# Substitutions in a nanobody against an anti-sigma factor antagonist

The starting design was a nanobody that sat across a strand and a helix of its target, an anti-sigma factor antagonist from Bacillota. All structures and effects described here are unverified predictions from computation, not measurements.

Target: MDNHIEIEKVHHLLIVHFYGEIDSVMAPVYRGQLSDLIDESEEDVIFDFEKTSFIDSSGIGLVLGRYNQLRFEHRTLILTGLNPVAYRLFELTGMFQIMPYYESIERLKEGTL

Starting nanobody: EVQLVESGGGLVQPGGSLRLSCAASGFTISTYTMGWFRQAPGQEREFVALISSNLSLIDYSDSARGRFTISRDNAKNTVYLQMNSLKPEDTGVYFCAASSSRYTRNPESYIYWGQGTQVTVSS

Predicted structure:
Amino acid sequence: MDNHIEIEKVHHLLIVHFYGEIDSVMAPVYRGQLSDLIDESEEDVIFDFEKTSFIDSSGIGLVLGRYNQLRFEHRTLILTGLNPVAYRLFELTGMFQIMPYYESIERLKEGTL
Amino acid sequence: EVQLVESGGGLVQPGGSLRLSCAASGFTISTYTMGWFRQAPGQEREFVALISSNLSLIDYSDSARGRFTISRDNAKNTVYLQMNSLKPEDTGVYFCAASSSRYTRNPESYIYWGQGTQVTVSS
């Protein structure tokens, strides 16, 4: 299967790696999975889109919904790995006004930030 | 009668490989999150890997990541764990389990359990 997510827990961070496309087909699937993941965890969360080839408005809704879920628990959603087209979509929709974006998360994974 | 039956365990040298299988009967795994857990003597069961019903979510423990691969074959009603680069600390009884949750590492959220298969990594 080309579209999937993988989870990595490092140094009090919960990293979600998205592979393939995030569209109206996959976003509802991921919504349920990530809602349960977040409910069972306590860490701040990173969404890593480095392997994401496509993301649309359904994907924006997915991300915003998880941001709101985490915010009620005083947890941060951090974004990374957006390709140029996806980055512009997130910029135009105001996502970076409410969520931090890092081009590299390696220092966060090492606990240096 | 619901059953999960693990197989494929055994004795292997460090650096070796094993492929575990978990055959389900009495229910279909197609709508379940399937997981592998392991238990060393005197220790609690620890999470090893999970795979969602539609393959869209895969998660591994830190010790398994990069070395183990979970997979499922819904047509055969079977889950697999390919274990490569085995280390002595991987020694233990490996259990297959099923959960109706879309994601959980918590053994208490798994409702069906197998009997376990022994994996021993020793020179």

Numbering runs sequentially along each chain, without an antibody scheme, and residues are the nanobody's unless labelled as the target's.

CDR2 lay along the strand, with backbone hydrogen bonds from Ser56 to target Ile5 and from Ile58 to target Ile5 and Ile7. Ser52 and Ser56 hydrogen-bonded to target Gln33, while Leu57 rested against target Ile5 and Gln33. Asp59 and framework Arg65 both met target Ile7. CDR3 covered the helix, where Arg102 formed a salt bridge with target Asp36, Tyr103 touched target Leu37, and Thr104 and the Arg105 backbone bonded to target Glu40.

Each design was made from, and compared with, the best one so far, called the template.

## Leu57→Thr

Leu57→Thr weakened predicted binding. Leucine had lain against target Ile5 and Gln33, spanning strand and helix, whereas the threonine design could not be placed reliably. A shorter, more polar side chain probably filled that space poorly.

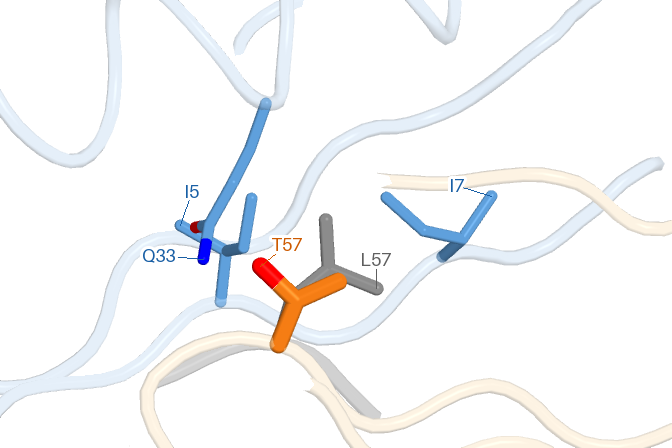
Leu57→Thr, with the old side chain gray, the new one orange, and target Ile5, Ile7 and Gln33 blue. Throughout, dashed lines are the polar contacts of just the one model drawn; some don't hold up in repeat predictions, and the text doesn't count them.

## Leu57→Tyr and Ser101→His

With Leu57→Tyr and Ser101→His together, the modelled interaction got weaker. Ser101 had only grazed target Asp36, so Leu57 had more packing to lose, and tyrosine may have been too bulky for its place. However, no dependable pose emerged, and either substitution could have been responsible.

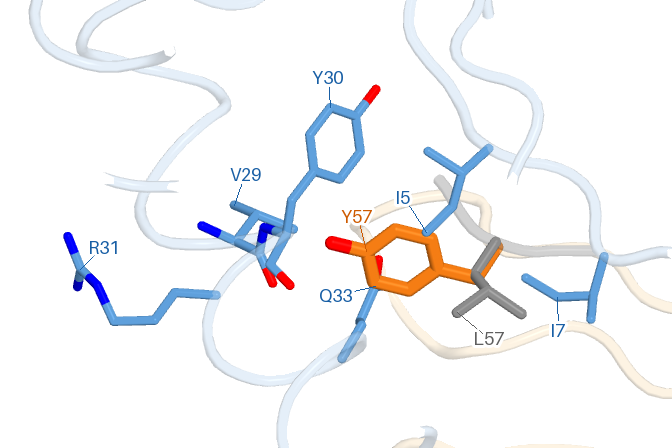
Leu57→Tyr laid onto the template's pose, near target Ile5, Ile7, Tyr30 and Gln33.

## Ser56→Ile and Thr104→Ser

Predicted binding was weaker for Ser56→Ile with Thr104→Ser, and the nanobody's position became uncertain. Isoleucine has no hydroxyl to offer target Gln33, while serine could in principle have kept threonine's bond to target Glu40. That suggested position 56 as the cause, though the effects were not separated.

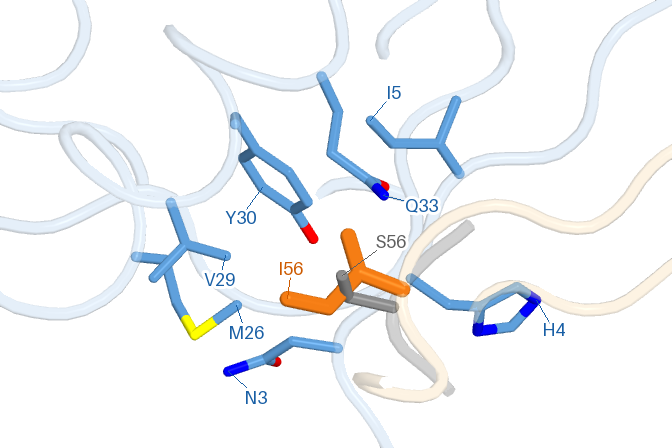
Ser56→Ile among target His4, Ile5, Tyr30 and Gln33.

## Arg105→Trp

Arg105→Trp gave a weaker modelled interaction. Arginine had leaned on target Lys9, despite their like charges, and bonded through its backbone to target Glu40. Tryptophan removed the charge but left no well-defined complex, perhaps because its rigid ring fitted badly.

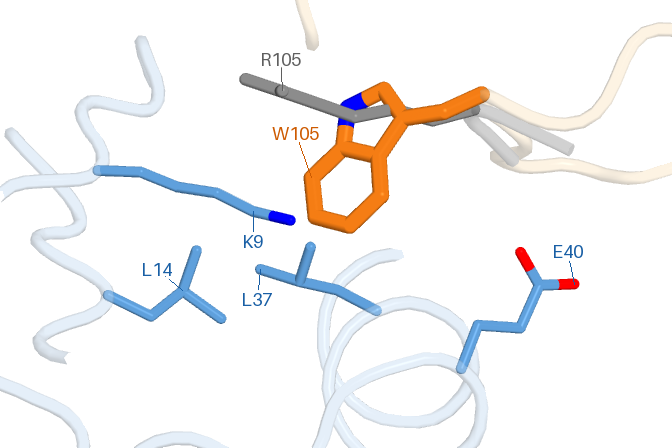
Arg105→Trp beside target Lys9, Leu14, Leu37 and Glu40.

## Ser101→Arg

Ser101→Arg made predicted binding much stronger. Where serine had scarcely reached target Asp36, arginine formed a salt bridge with it. Length and positive charge together appeared to suit this acidic face of the helix, and the design replaced the start as the template.

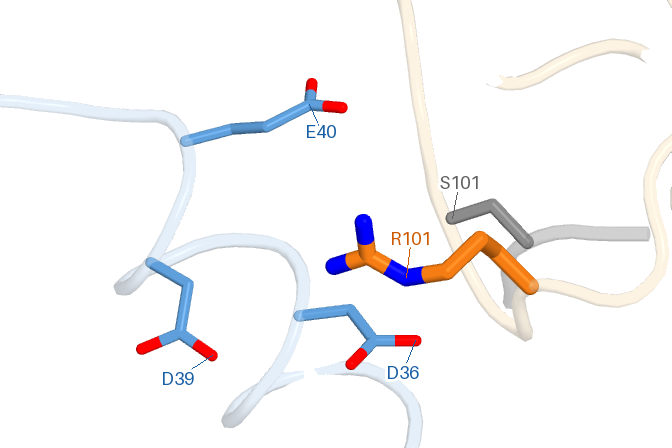
Ser101→Arg with target Asp36, Asp39 and Glu40.

## Leu57→Phe

The modelled interaction became much weaker with Leu57→Phe. Leucine's fit against target Ile5 and Gln33 gave way to an unresolved pose. Since phenylalanine is also hydrophobic, this site seemed to select for size and shape as well.

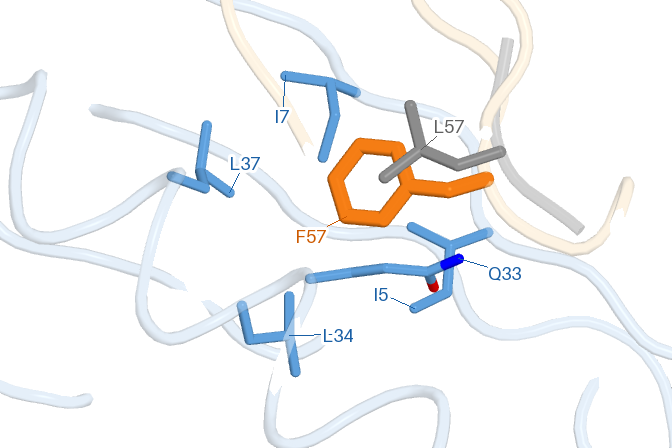
Leu57→Phe among target Ile5, Ile7, Gln33, Leu34 and Leu37.

## Arg101→Lys

Arg101→Lys left predicted binding essentially unchanged. Lysine only brushed target Asp36 in place of the salt bridge, while the Asn106 backbone gained a hydrogen bond to target Glu40. That bond, or the retained charge near an acidic surface, may have compensated. The template kept arginine.

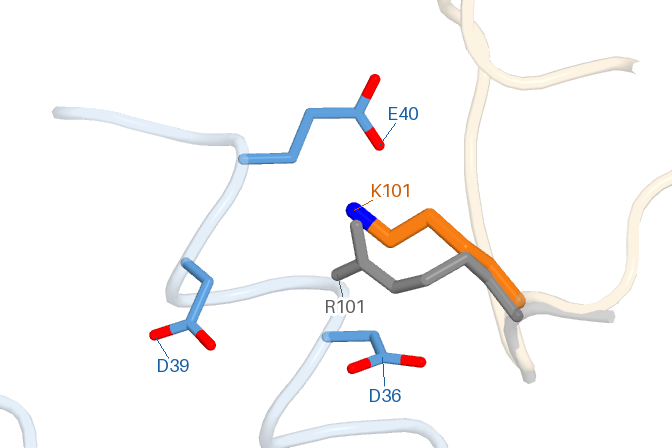
Arg101→Lys near target Asp36, Asp39 and Glu40.

## Arg101→His

Arg101→His greatly weakened the modelled interaction. The template's salt bridge to target Asp36 was replaced by no trustworthy arrangement. Histidine is shorter and mostly neutral, so its result, alongside serine's, suggested a preference for a long, positive side chain.

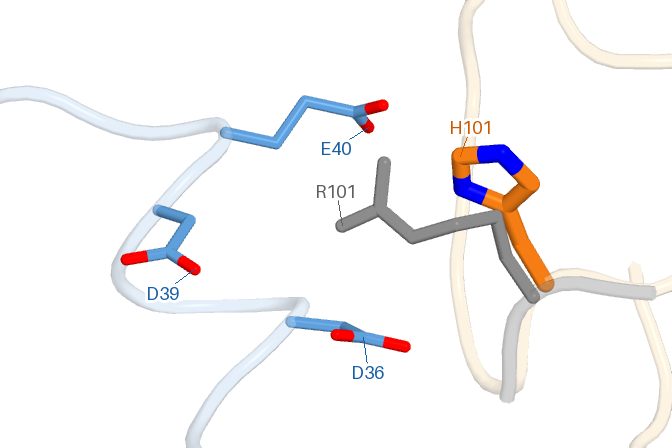
Arg101→His beside target Asp36, Asp39 and Glu40.

## Leu55→Gly

Predicted binding was stronger after Leu55→Gly. Leucine had made no consistent contact, and glycine merely skimmed target His4. Elsewhere, Ile58 gained backbone hydrogen bonding to target Ile7, and Arg102 bonded to the backbone of target Gly32. Glycine's flexibility may have let CDR2 settle against the strand, and it joined the template.

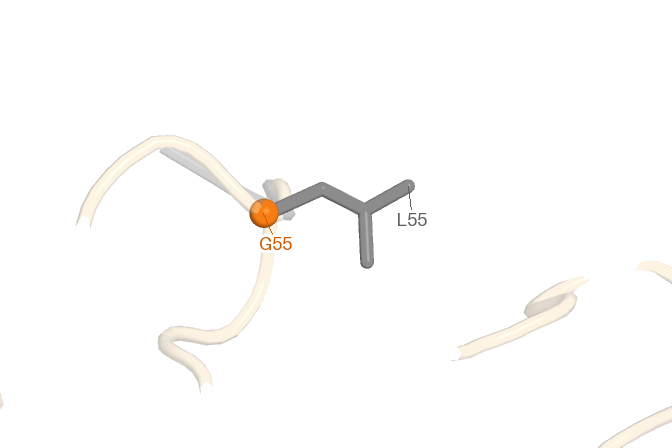
Leu55→Gly, with no target residue close enough to be drawn.

## Ser56→Met and Leu57→Ile

Combining Ser56→Met with Leu57→Ile made the modelled interaction far weaker. In the template, Ser56 bonded to target Ile5 and Gln33, and Leu57 nestled against target Ile5, Ile7 and Gln33. The new design had no reliable placement, which could reflect the lost hydroxyl, methionine's bulk or isoleucine's different branching.

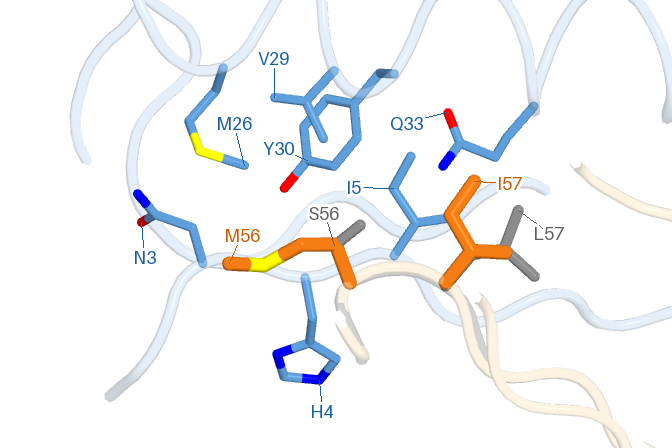
Ser56→Met and Leu57→Ile near target Ile5, Met26, Tyr30 and Gln33.

## Ser56→Lys

Ser56→Lys alone led to much weaker predicted binding. Serine had linked target Ile5 to target Gln33, but with lysine the complex was poorly defined. A long, charged side chain was probably hard to accommodate between strand and helix.

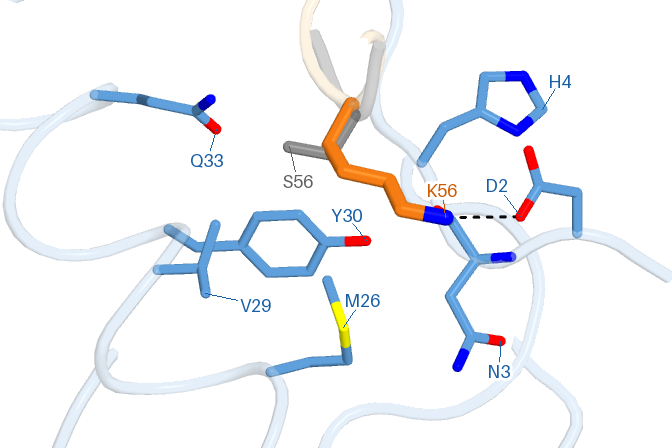
Ser56→Lys among target Asp2, His4, Tyr30 and Gln33.

## Ser56→Gly

With Ser56→Gly, the modelled interaction again got much weaker, and no convincing pose remained. Crowding could not explain this result. More likely, the bond to target Gln33 needed the hydroxyl, and added flexibility may have loosened the backbone pairing with target Ile5.

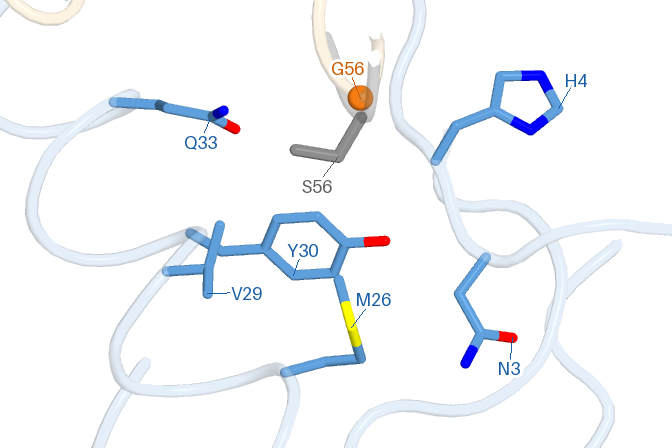
Ser56→Gly near target His4, Val29, Tyr30 and Gln33.

## Asp59→Trp

Asp59→Trp weakened predicted binding sharply. Aspartate had simply rested on target Ile7. Tryptophan bonded to that residue's backbone and spread over target Ile7, Lys9 and Leu37, while Ile58 gained packing against target His4 and Glu6, and Arg65 a salt bridge with target Glu8.

However, hydrogen bonds vanished between Ser52 and target Gln33, Arg65 and target Ile7, and the Arg102 backbone and target Asp36. The ring apparently added contact at the expense of more valuable interactions.

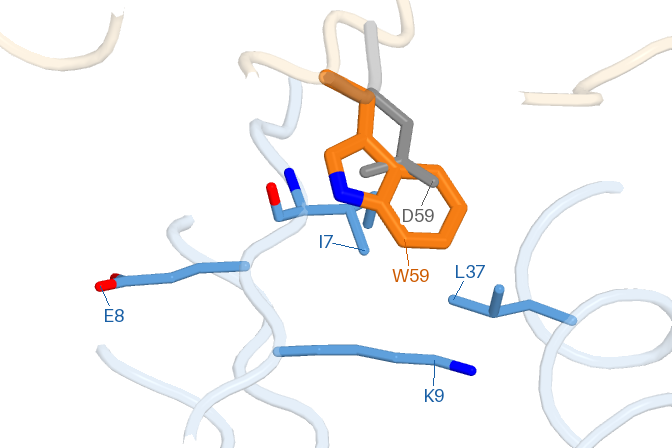
Asp59→Trp with target Ile7, Glu8, Lys9 and Leu37.

## Arg102→Pro

The modelled interaction got stronger with Arg102→Pro. Proline stayed against target Gly32 and Gln33 but gave up arginine's hydrogen bonds and its salt bridge to target Asp36. Ile58 also lost its backbone bonds to the strand, and Arg65 its contact with target Glu8.

In exchange, Tyr103 gained contact with target Gln33 and a backbone bond to target Asp36, and Ser56 met target His4. Proline may have stiffened CDR3 in a useful shape, though the contacts alone did not explain the gain. It was carried forward.

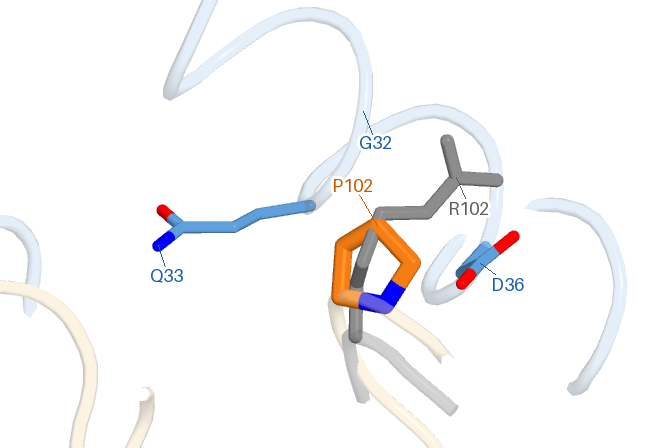
Arg102→Pro beside target Gly32, Gln33 and Asp36.

## Asn54→Asp and Asn106→Lys

Asn54→Asp with Asn106→Lys strengthened predicted binding. Position 54 remained in glancing contact with target Val29 and Gln33, whereas lysine lay against target Glu40, which asparagine had hardly reached. Charge attraction there was plausible, but neither substitution was tested alone. Both entered the template.

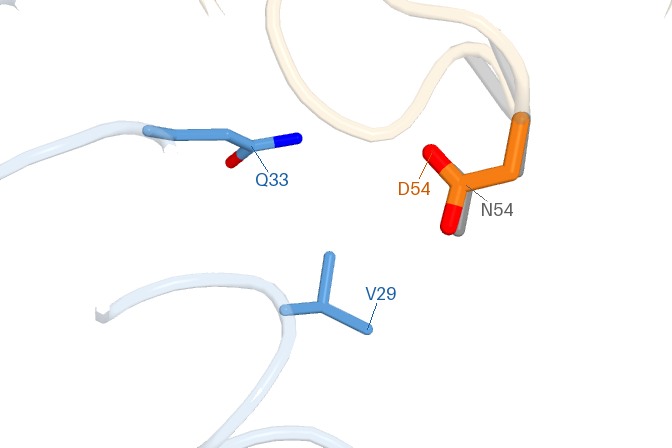
Asn54→Asp near target Val29 and Gln33.

## Asp54→Arg and Arg105→Pro

The design carrying Asp54→Arg and Arg105→Pro had a far weaker modelled interaction. Position 54 lost its faint contacts. Proline, which lacks an amide hydrogen, touched target Glu40 without the former backbone bond. Lys106 gained a salt bridge to that glutamate, but Thr104 lost its bond to it, and Tyr103 left target Gln33. A disturbed CDR3 was one likely cause, although the charge reversal at 54 could also have contributed.

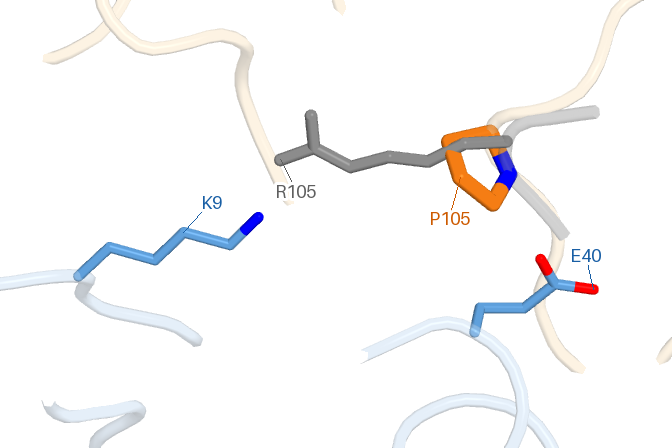
Arg105→Pro with target Lys9 and Glu40.

## Ser56→Trp

Predicted binding was much weaker with Ser56→Trp. Serine had touched target His4 and bonded to target Ile5 and Gln33, while the tryptophan design found no clear position. As with the other replacements here, losing a small hydrogen-bonding side chain was the simplest explanation.

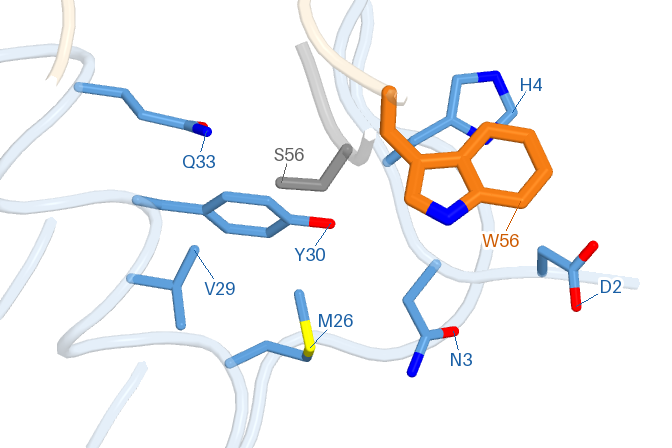
Ser56→Trp among target His4, Met26, Tyr30 and Gln33.

## The final design and what the predictions favored

The best design combined Asn54→Asp, Leu55→Gly, Ser101→Arg, Arg102→Pro and Asn106→Lys, and its predicted binding was much stronger than the start's.

Final nanobody: EVQLVESGGGLVQPGGSLRLSCAASGFTISTYTMGWFRQAPGQEREFVALISSDGSLIDYSDSARGRFTISRDNAKNTVYLQMNSLKPEDTGVYFCAASSRPYTRKPESYIYWGQGTQVTVSS

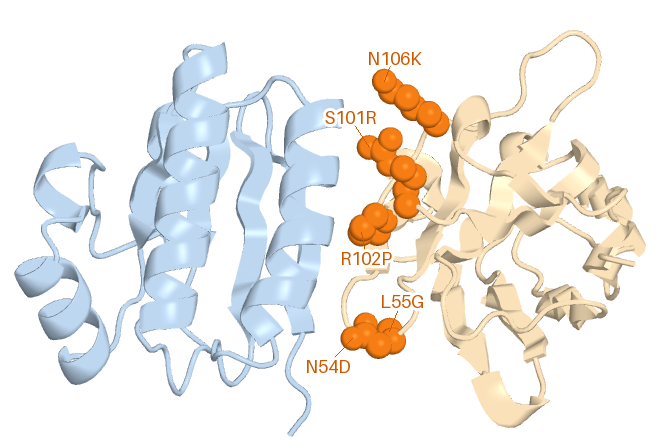
The final complex, with the target pale blue, the nanobody pale orange and side chains that differ from the start as orange spheres.

Between the target's strand and helix, the predictions favored a precise CDR2 fit: small hydroxyl-bearing Ser56, joined by Ser52 at target Gln33, and aliphatic Leu57 against target Ile5 and Ile7. Glycine was preferred to leucine at 55.

Along the helix, they favored arginine or lysine at 101 near target Asp36, and proline at 102 beside the packing of Tyr103. Target Glu40 was held by Thr104, the backbone of Arg105, and Lys106, whose benefit was seen only together with Asp54.

The predictions argued against replacing Ser56 or Leu57, putting a short or neutral residue at 101, or placing tryptophan at 59 or 105. Proline at 105 was also suspect, though it was tried only in a pair.